# Side-chain replacements in a nanobody against a sidekick-1-like protein

The surface covered by this nanobody spanned several strands and adjoining loops, where alanine, valine and leucine lay among polar and charged residues. It belonged to protein sidekick-1-like from Boreoeutheria, and the sequence used may represent a single domain.

Target sequence: MGALLQRRSEVHVAYMGNFKDTDQRKMVSQGQAAVLNLLPLASCPRPQVTWFREGHKIIPSNRIAITLENQLVILAATAGDAGAYYVQAVNERNGENRTSPPLHLSVAREFLGSPRGPESRTGPI

Starting nanobody, 114 residues: DVQLQESGGGLVQAGGSLRLSCAASGSVSSFYIMGWWRQAPGKEREFVARIERGGGTALADSVKGRFTISIDSAENTLALQMNRLKPEDTAVYYCFAVDYRQYWGQGTQVTVSS

Here is the predicted structure of the unmutated complex.
Amino acid sequence: MGALLQRRSEVHVAYMGNFKDTDQRKMVSQGQAAVLNLLPLASCPRPQVTWFREGHKIIPSNRIAITLENQLVILAATAGDAGAYYVQAVNERNGENRTSPPLHLSVAREFLGSPRGPESRTGPI
Amino acid sequence: DVQLQESGGGLVQAGGSLRLSCAASGSVSSFYIMGWWRQAPGKEREFVARIERGGGTALADSVKGRFTISIDSAENTLALQMNRLKPEDTAVYYCFAVDYRQYWGQGTQVTVSS
């Protein structure tokens, strides 16, 4: 009887569920952060996630961060940030992948006419 | 609601150093991102540095190698160490934090004399 093993057998099955087909819309004021959350997705192991906008892979930058929780954060949003955002999730263990339904981000300009002190502090724009 | 309070600004000669701190009323571990922006008189604001939950950082090219951003979880503060300061670093520095919303501090003035 070999030592085989150790108990890795408890988790040797990889799996990936499906994204819910959800129509997502988010509006933020210009100069505010847009925080886009990953839709729930069952996966063992946790998936590798890539964010896309309008078919183009999103590369982190000074204004664009991707958190360890796989959230896309757009700092100081501008009208040019509006559009459709989605993820591709890949289970690296078995090669399964899923593409999320899009989230439609809108960026409103009304906050540029700031009323006073704590007006969300559009920041020093 | 989250409140951010900057401190540590002031007047310093070129080549000097300053350390800015930002105290948060909420736990710093609850934010996905914290960081600093600055605005010089008559100019648009610009990104300075951010730190992400988990330790990842980004700095503007104009400050790389001179500024360091960090979080002190025990003191519940964000810090910006600014070394080799230049007159071009003169600005109001704003702390920010992001969870599901973006929060800003009131700003602290940094003035670098030549």

All structures and binding effects described here came from computation, and none was measured. Residues were numbered sequentially along each chain, without an antibody numbering scheme. In each round, one replacement in the binder was compared with the reference, the best design up to that point.

## Round 1: Tyr32→Val

The binder's Tyr32, in CDR1, lay against target Thr67 and Gln71 and hydrogen-bonded to the latter. Its replacement by valine was favored by the calculation, and the variant became the reference. Val32 only grazed target Thr67, Gln71 and Val73. The lost contacts did not explain the gain, although a compact side chain may have been easier to accommodate.

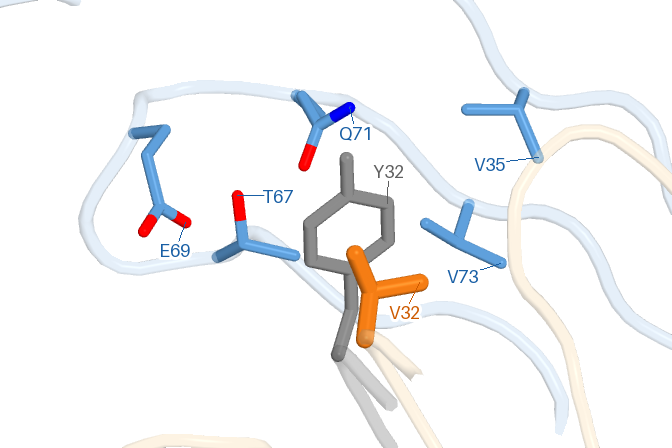
Tyr32→Val near target Thr67, Gln71 and Val73, with the old side chain gray, the new one orange and target residues blue. Here and below, any dashes link polar atoms that lie close in one sampled model; the text follows the consensus of the predictions, so the two can differ.

## Round 2: Leu59→Ile

In CDR2, binder Leu59 had only slight contact with target Asn62. The calculation was indifferent to isoleucine here, so leucine stayed. Although the pose shifted, Ile59 met Asn62 just as lightly, suggesting that side-chain branching mattered little at this edge of the interface.

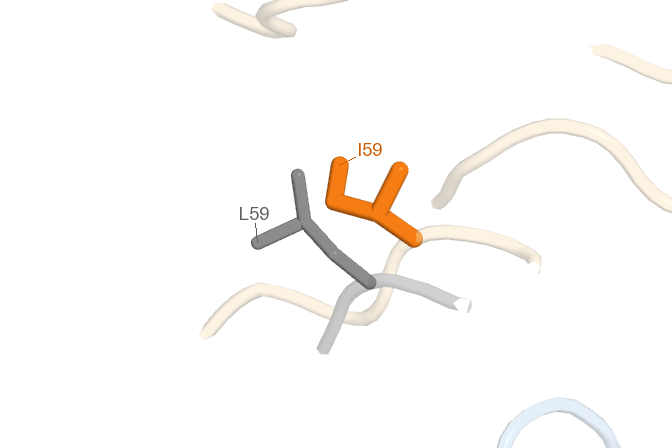
Leu59→Ile, with no target residue near enough to be drawn.

## Round 3: Phe96→Trp

Phe96 of the binder's CDR3 rested on target Leu75, pairing an aromatic ring with an aliphatic side chain. Tryptophan was strongly disfavored by the calculation and was discarded. The variant could not be placed reliably on the target. Its larger ring system may have exceeded the space beside Leu75.

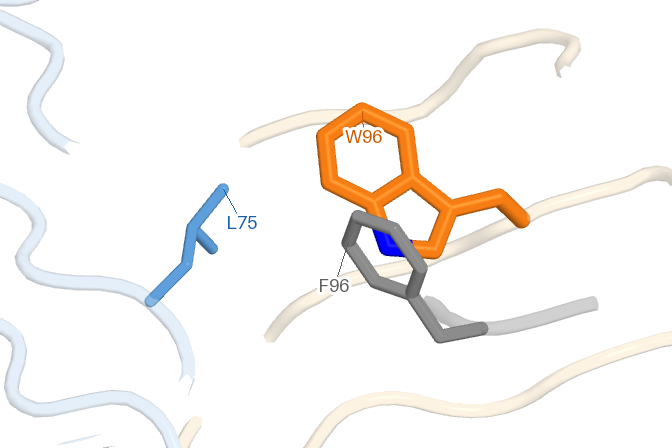
Phe96→Trp beside target Leu75.

## Round 4: Phe96→Glu

The same binder phenylalanine, in contact with target Leu75, was next exchanged for glutamate. The calculation disfavored this replacement, and Phe96 remained. Glu96 scarcely reached Leu75. In a shifted pose, binder Val32 settled against target Gln71 and binder Ile33 against target Leu75, whose backbone gained a hydrogen bond with binder Gln102. These additions apparently could not make up for putting a charge where a hydrophobic ring had fitted.

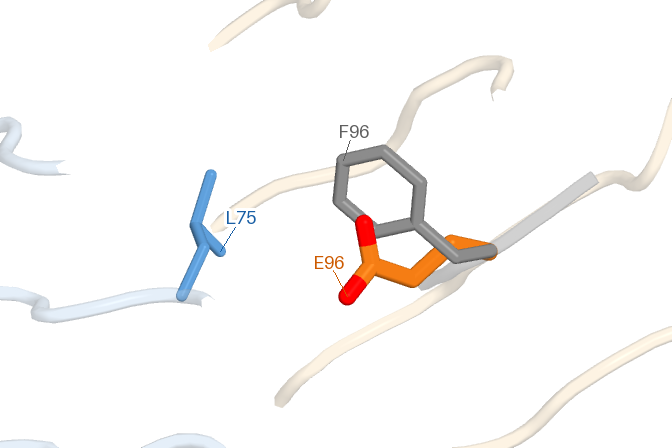
Phe96→Glu beside target Leu75.

## Round 5: Arg53→Ser

Binder Arg53, in CDR2, formed a salt bridge with Glu69 on a target loop. Serine proved disfavored by the calculation and was not adopted. Ser53 had no persistent contact with the target, and binder Arg50 lost a hydrogen bond to the backbone of target Ile64. A short, neutral side chain presumably lacked both the reach and the charge to engage Glu69.

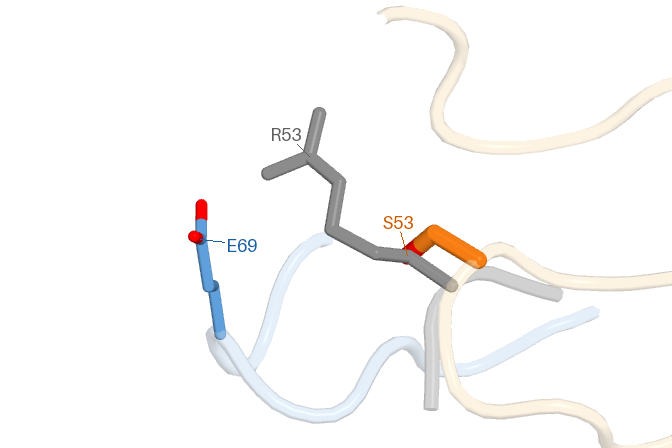
Arg53→Ser with target Glu69.

## Round 6: Tyr100→Glu

The binder's Tyr100, in CDR3, merely brushed target Val35. The calculation favored glutamate, which passed into the reference. The pose moved, leaving Glu100 in faint contact with target Ala33 and Val35. No new bond accounted for the improvement; possibly a largely exposed position was better served by a well-hydrated side chain than by an aromatic ring.

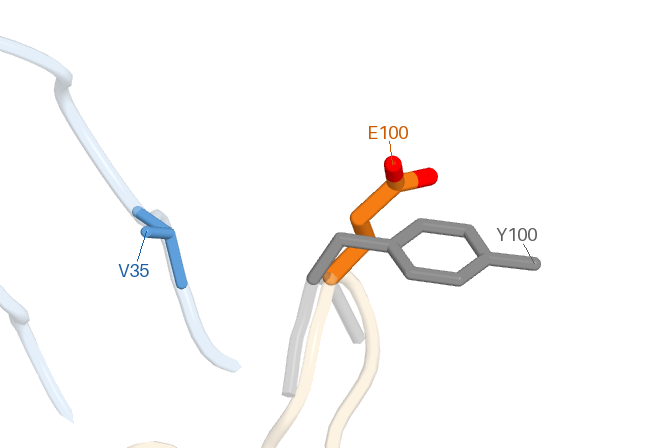
Tyr100→Glu near target Val35.

## Round 7: Arg50→Trp

From CDR2, binder Arg50 hydrogen-bonded to the backbone of target Ser61 and Asn62 while lying against target Ala65. With tryptophan in its place, the design was disfavored by the calculation, so arginine was retained. Trp50 kept the Asn62 bond and the Ala65 contact and also reached target Leu75, but the Ser61 bond disappeared. Extra hydrophobic contact seemed a poor substitute for a guanidinium group, which can donate to several backbone carbonyls at once.

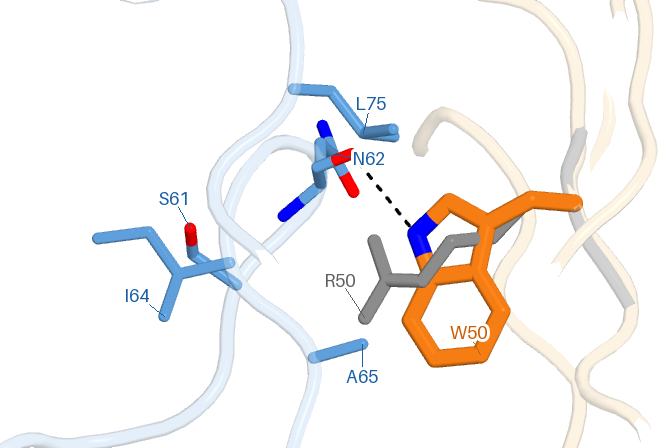
Arg50→Trp with target Ser61, Asn62, Ala65 and Leu75, the old binder laid onto the new pose.

## Round 8: Val98→Glu

Val98 in the binder's CDR3 sat against target Ala33. The calculation disfavored glutamate by a wide margin, and the reference was unchanged. No dependable pose emerged. A likely cause was the cost of stripping water from a carboxylate to place it against a small nonpolar side chain.

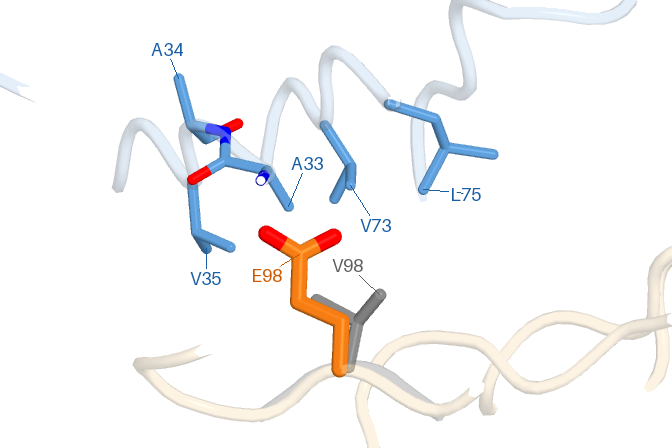
Val98→Glu laid onto the earlier design's pose, near target Ala33, Val35, Val73 and Leu75.

## Round 9: Gln102→Asp

Binder Gln102, in CDR3, lay against target Gln32 and Ala33. It hydrogen-bonded to the backbone of target Ala33 and Ala76 and, through its own backbone, to target Gln32. Aspartate was favored by the calculation and carried forward. Asp102 preserved the packing and the Ala33 bond but gave up the other bonds, while binder Glu100 gained one to target Asn37. The shorter, charged side chain may have let CDR3 settle into a better arrangement.

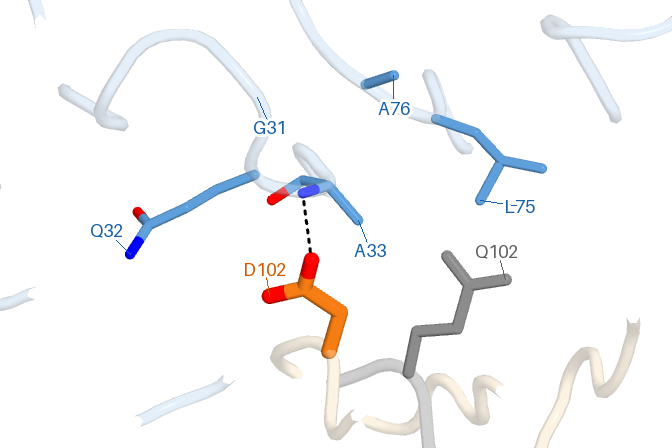
Gln102→Asp among target Gly31, Gln32, Ala33, Leu75 and Ala76.

## Round 10: Asp102→Asn

The binder's new Asp102, which packed against target Gln32 and Ala33 and bonded to the Ala33 backbone, was replaced by its neutral amide counterpart. The calculation disfavored asparagine, leaving aspartate in place. Asn102 made the same contacts, though the pose shifted and binder Val32 came to rest on target Gln71. The contacts thus offered no explanation, but the similar size of the two residues pointed to the carboxylate as the useful feature.

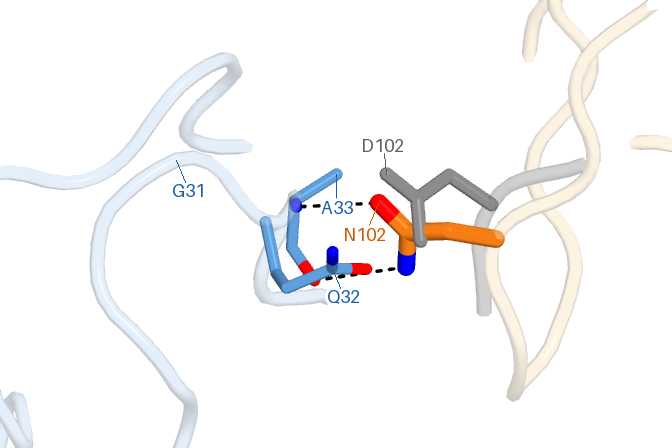
Asp102→Asn beside target Gly31, Gln32 and Ala33.

## Round 11: Asp102→Trp

Tryptophan was then tried in place of binder Asp102, at its contact with target Gln32 and Ala33. This variant was heavily disfavored by the calculation and set aside. Trp102 spread across target Gly31, Gln32, Ala33, Leu75 and Ala76 but lost the bond to the Ala33 backbone. As the pose changed, binder Trp37 left target Ala76, and binder Glu100 lost its bond to target Asn37. The bulky ring appeared to win its broader contact by displacing other parts of the interface.

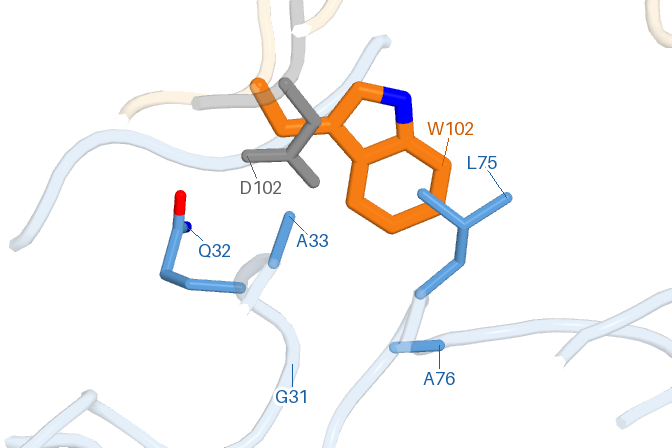
Asp102→Trp among target Gly31, Gln32, Ala33, Leu75 and Ala76.

## Round 12: Val98→Ala

Binder Val98, the partner of target Ala33, was shortened to alanine. The calculation strongly disfavored the smaller residue, and valine was kept. Ala98 hardly met Ala33, and binder Asp102 lost both its packing and its hydrogen bond there. The displaced pose brought binder Val32 onto target Val35 and Gln71, and binder Ile33 onto target Leu75. Together with the glutamate result, this suggested that position 98 needed enough nonpolar volume to seat CDR3.

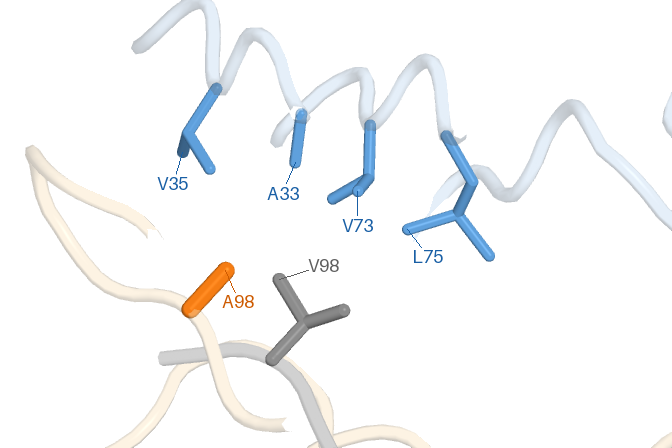
Val98→Ala near target Ala33, Val35, Val73 and Leu75.

## Round 13: Ala58→Leu

Ala58, in the binder's CDR2, was in marginal contact with target Asn62. Leucine was neither favored nor disfavored by the calculation and was not taken up. The pose shifted, and Leu58 skimmed target Ser61 and Asn62. There was apparently room for the longer side chain but little for it to pack against.

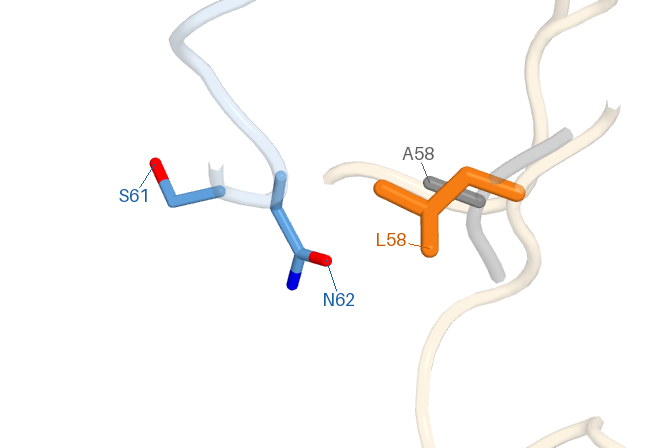
Ala58→Leu near target Ser61 and Asn62.

## Round 14: Glu52→Ser

The binder's Glu52, also in CDR2, lightly touched target Ala65 and Ile66. Serine left the calculated result essentially unchanged, and the reference kept glutamate. Ser52 made no lasting contact with the target, implying that the original contacts had contributed little.

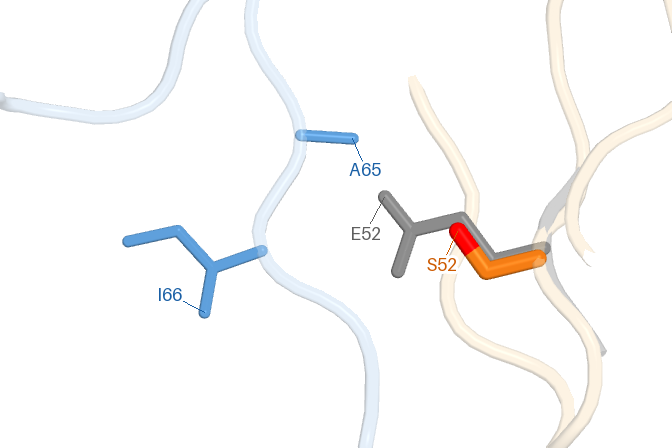
Glu52→Ser near target Ala65 and Ile66.

## Round 15: Arg50→Val

Valine was substituted for binder Arg50, which lay on target Ala65 and bonded to the backbone of target Ser61 and Asn62. The calculation disfavored it sharply, and arginine stayed. The variant yielded no trustworthy pose. Valine was short and had no side-chain donor, so it probably could not preserve even the partial attachment that tryptophan had made.

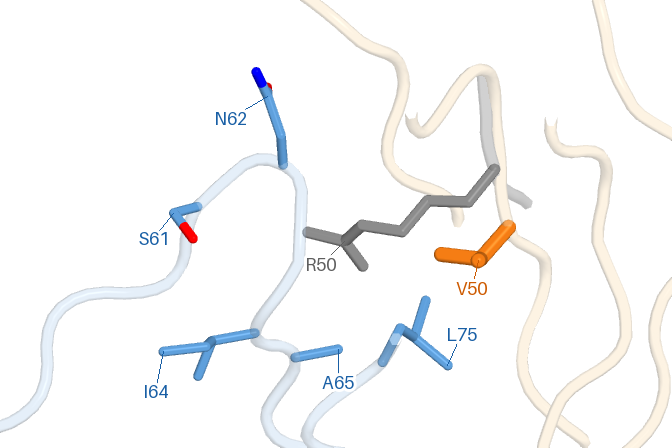
Arg50→Val with target Ser61, Asn62, Ile64, Ala65 and Leu75.

## Round 16: Ala58→Val

Binder Ala58, at the fringe of target Asn62, was this time enlarged to valine. The replacement was favored by the calculation and gave a new reference. Val58 still had only glancing contact with Asn62, so the interface did not explain the gain. Valine's branching near the backbone, which alanine and leucine lack, may have steadied this part of the binder.

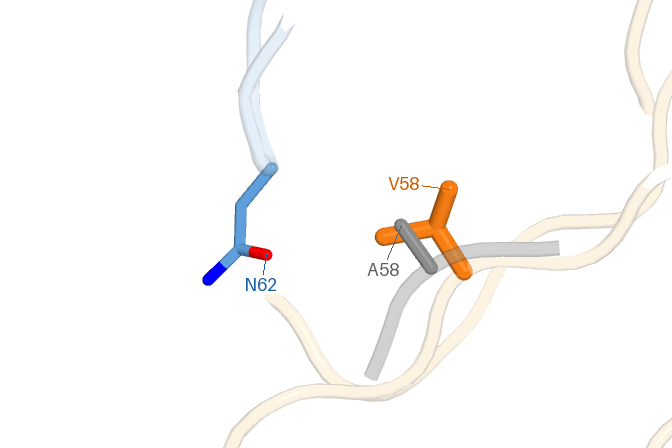
Ala58→Val near target Asn62.

## Round 17: Arg53→Tyr

Tyrosine was put in place of binder Arg53, the salt-bridge partner of target Glu69. The calculation disfavored the exchange, and it was dropped. Tyr53 only brushed target Leu68, while binder Val32 lost the packing it had in the reference against target Thr67. Since both a small and a large neutral residue had fallen short, the positive charge was probably what mattered.

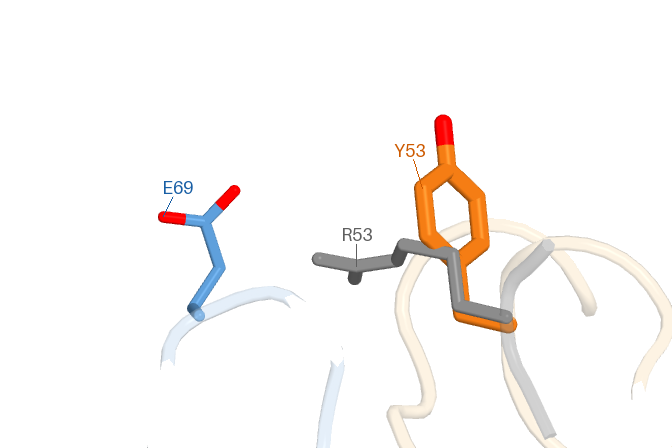
Arg53→Tyr with target Glu69.

## Round 18: Arg50→Pro

In this reference, binder Arg50 bonded to the backbone of target Ser61, Asn62 and Ile64 and rested on target Ala65. Proline was severely disfavored by the calculation and was not retained. Pro50 simply lay against Asn62. In the altered pose, binder Phe47 made a backbone hydrogen bond to target Asn62 and packed against target Leu75 and Ala76. Meanwhile, binder Val32, Ile33 and Trp37 lost their packing on target Thr67, Val73 and Ala76, respectively. Proline donates no hydrogen bonds, which likely released the target loop, and it may also have distorted the binder's backbone.

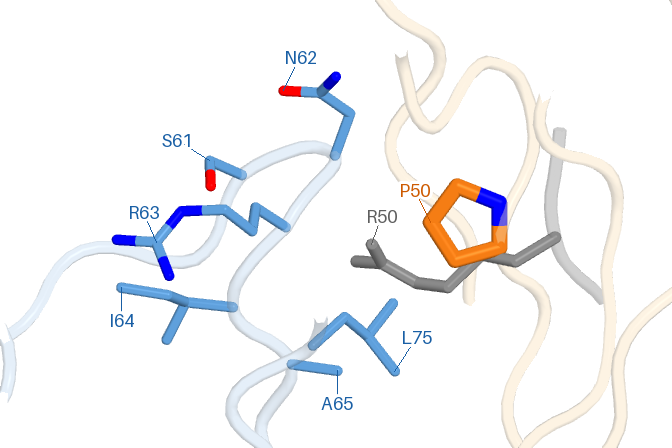
Arg50→Pro with target Ser61 through Ala65 and Leu75.

## Round 19: Leu59→Thr

Binder Leu59, in loose contact with target Asn62, was replaced by the smaller, polar threonine. The calculation showed no real preference, and leucine remained. Thr59 had no consistent contact with the target. As with isoleucine, the position seemed too peripheral to matter much.

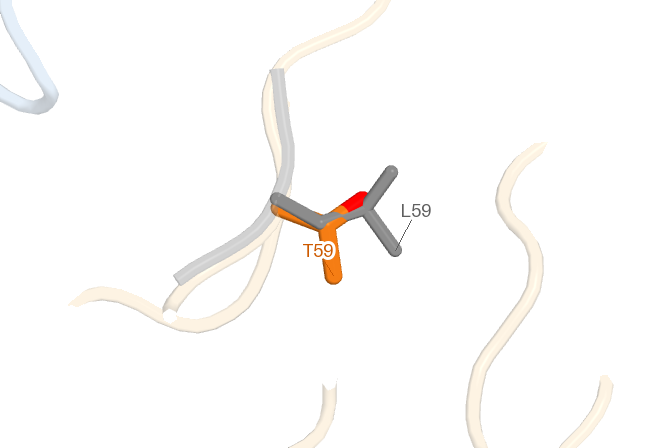
Leu59→Thr, with no target residue within drawing range.

## The resulting design and the preferences of the target

The best design carried Tyr32→Val + Ala58→Val + Tyr100→Glu + Gln102→Asp. The calculation favored it strongly over the starting nanobody, and its interface was predicted with confidence.

Final sequence: DVQLQESGGGLVQAGGSLRLSCAASGSVSSFVIMGWWRQAPGKEREFVARIERGGGTVLADSVKGRFTISIDSAENTLALQMNRLKPEDTAVYYCFAVDERDYWGQGTQVTVSS

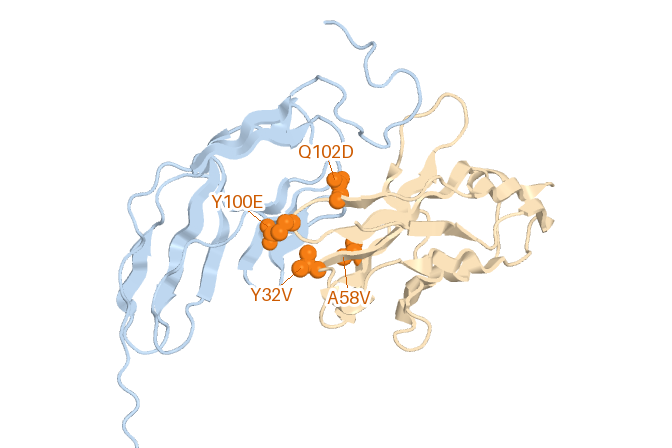
The whole final complex, with the target pale blue, the binder pale orange and side chains that differ from the start shown as orange spheres.

The predictions favored an interface built on binder positions 50, 53, 96, 98 and 102. Arginine suited position 50, where it bonded to the backbone of target Ser61, Asn62 and Ile64, and position 53, where it paired with target Glu69. The nonpolar contacts called for a close fit, with phenylalanine at binder position 96 against target Leu75 and valine at 98 against target Ala33. At binder position 102, the short, acidic aspartate was preferred beside target Gln32 and Ala33.

Around these contacts, the predictions favored valine at binder positions 32 and 58 and glutamate at 100, which ultimately bonded to target Asn37. Binder positions 52 and 59 tolerated the replacements tried. Other modelled contacts went untested: binder Ile33 met target Val73, binder Phe47 met target Asn62, and binder Trp37 met target Arg63 and Ala76. Binder Glu44, Arg45 and Trp104, also untested, engaged the target loop at Pro115 and Arg116, with Glu44 forming a salt bridge to Arg116.

The predictions argued against removing either binder arginine at 50 or 53, introducing an acid at 96 or 98, shrinking Val98, or neutralizing Asp102. They also disfavored tryptophan at 50, 96 and 102, even where it touched more of the target. A close match of size and chemistry at the central positions counted for more than added bulk.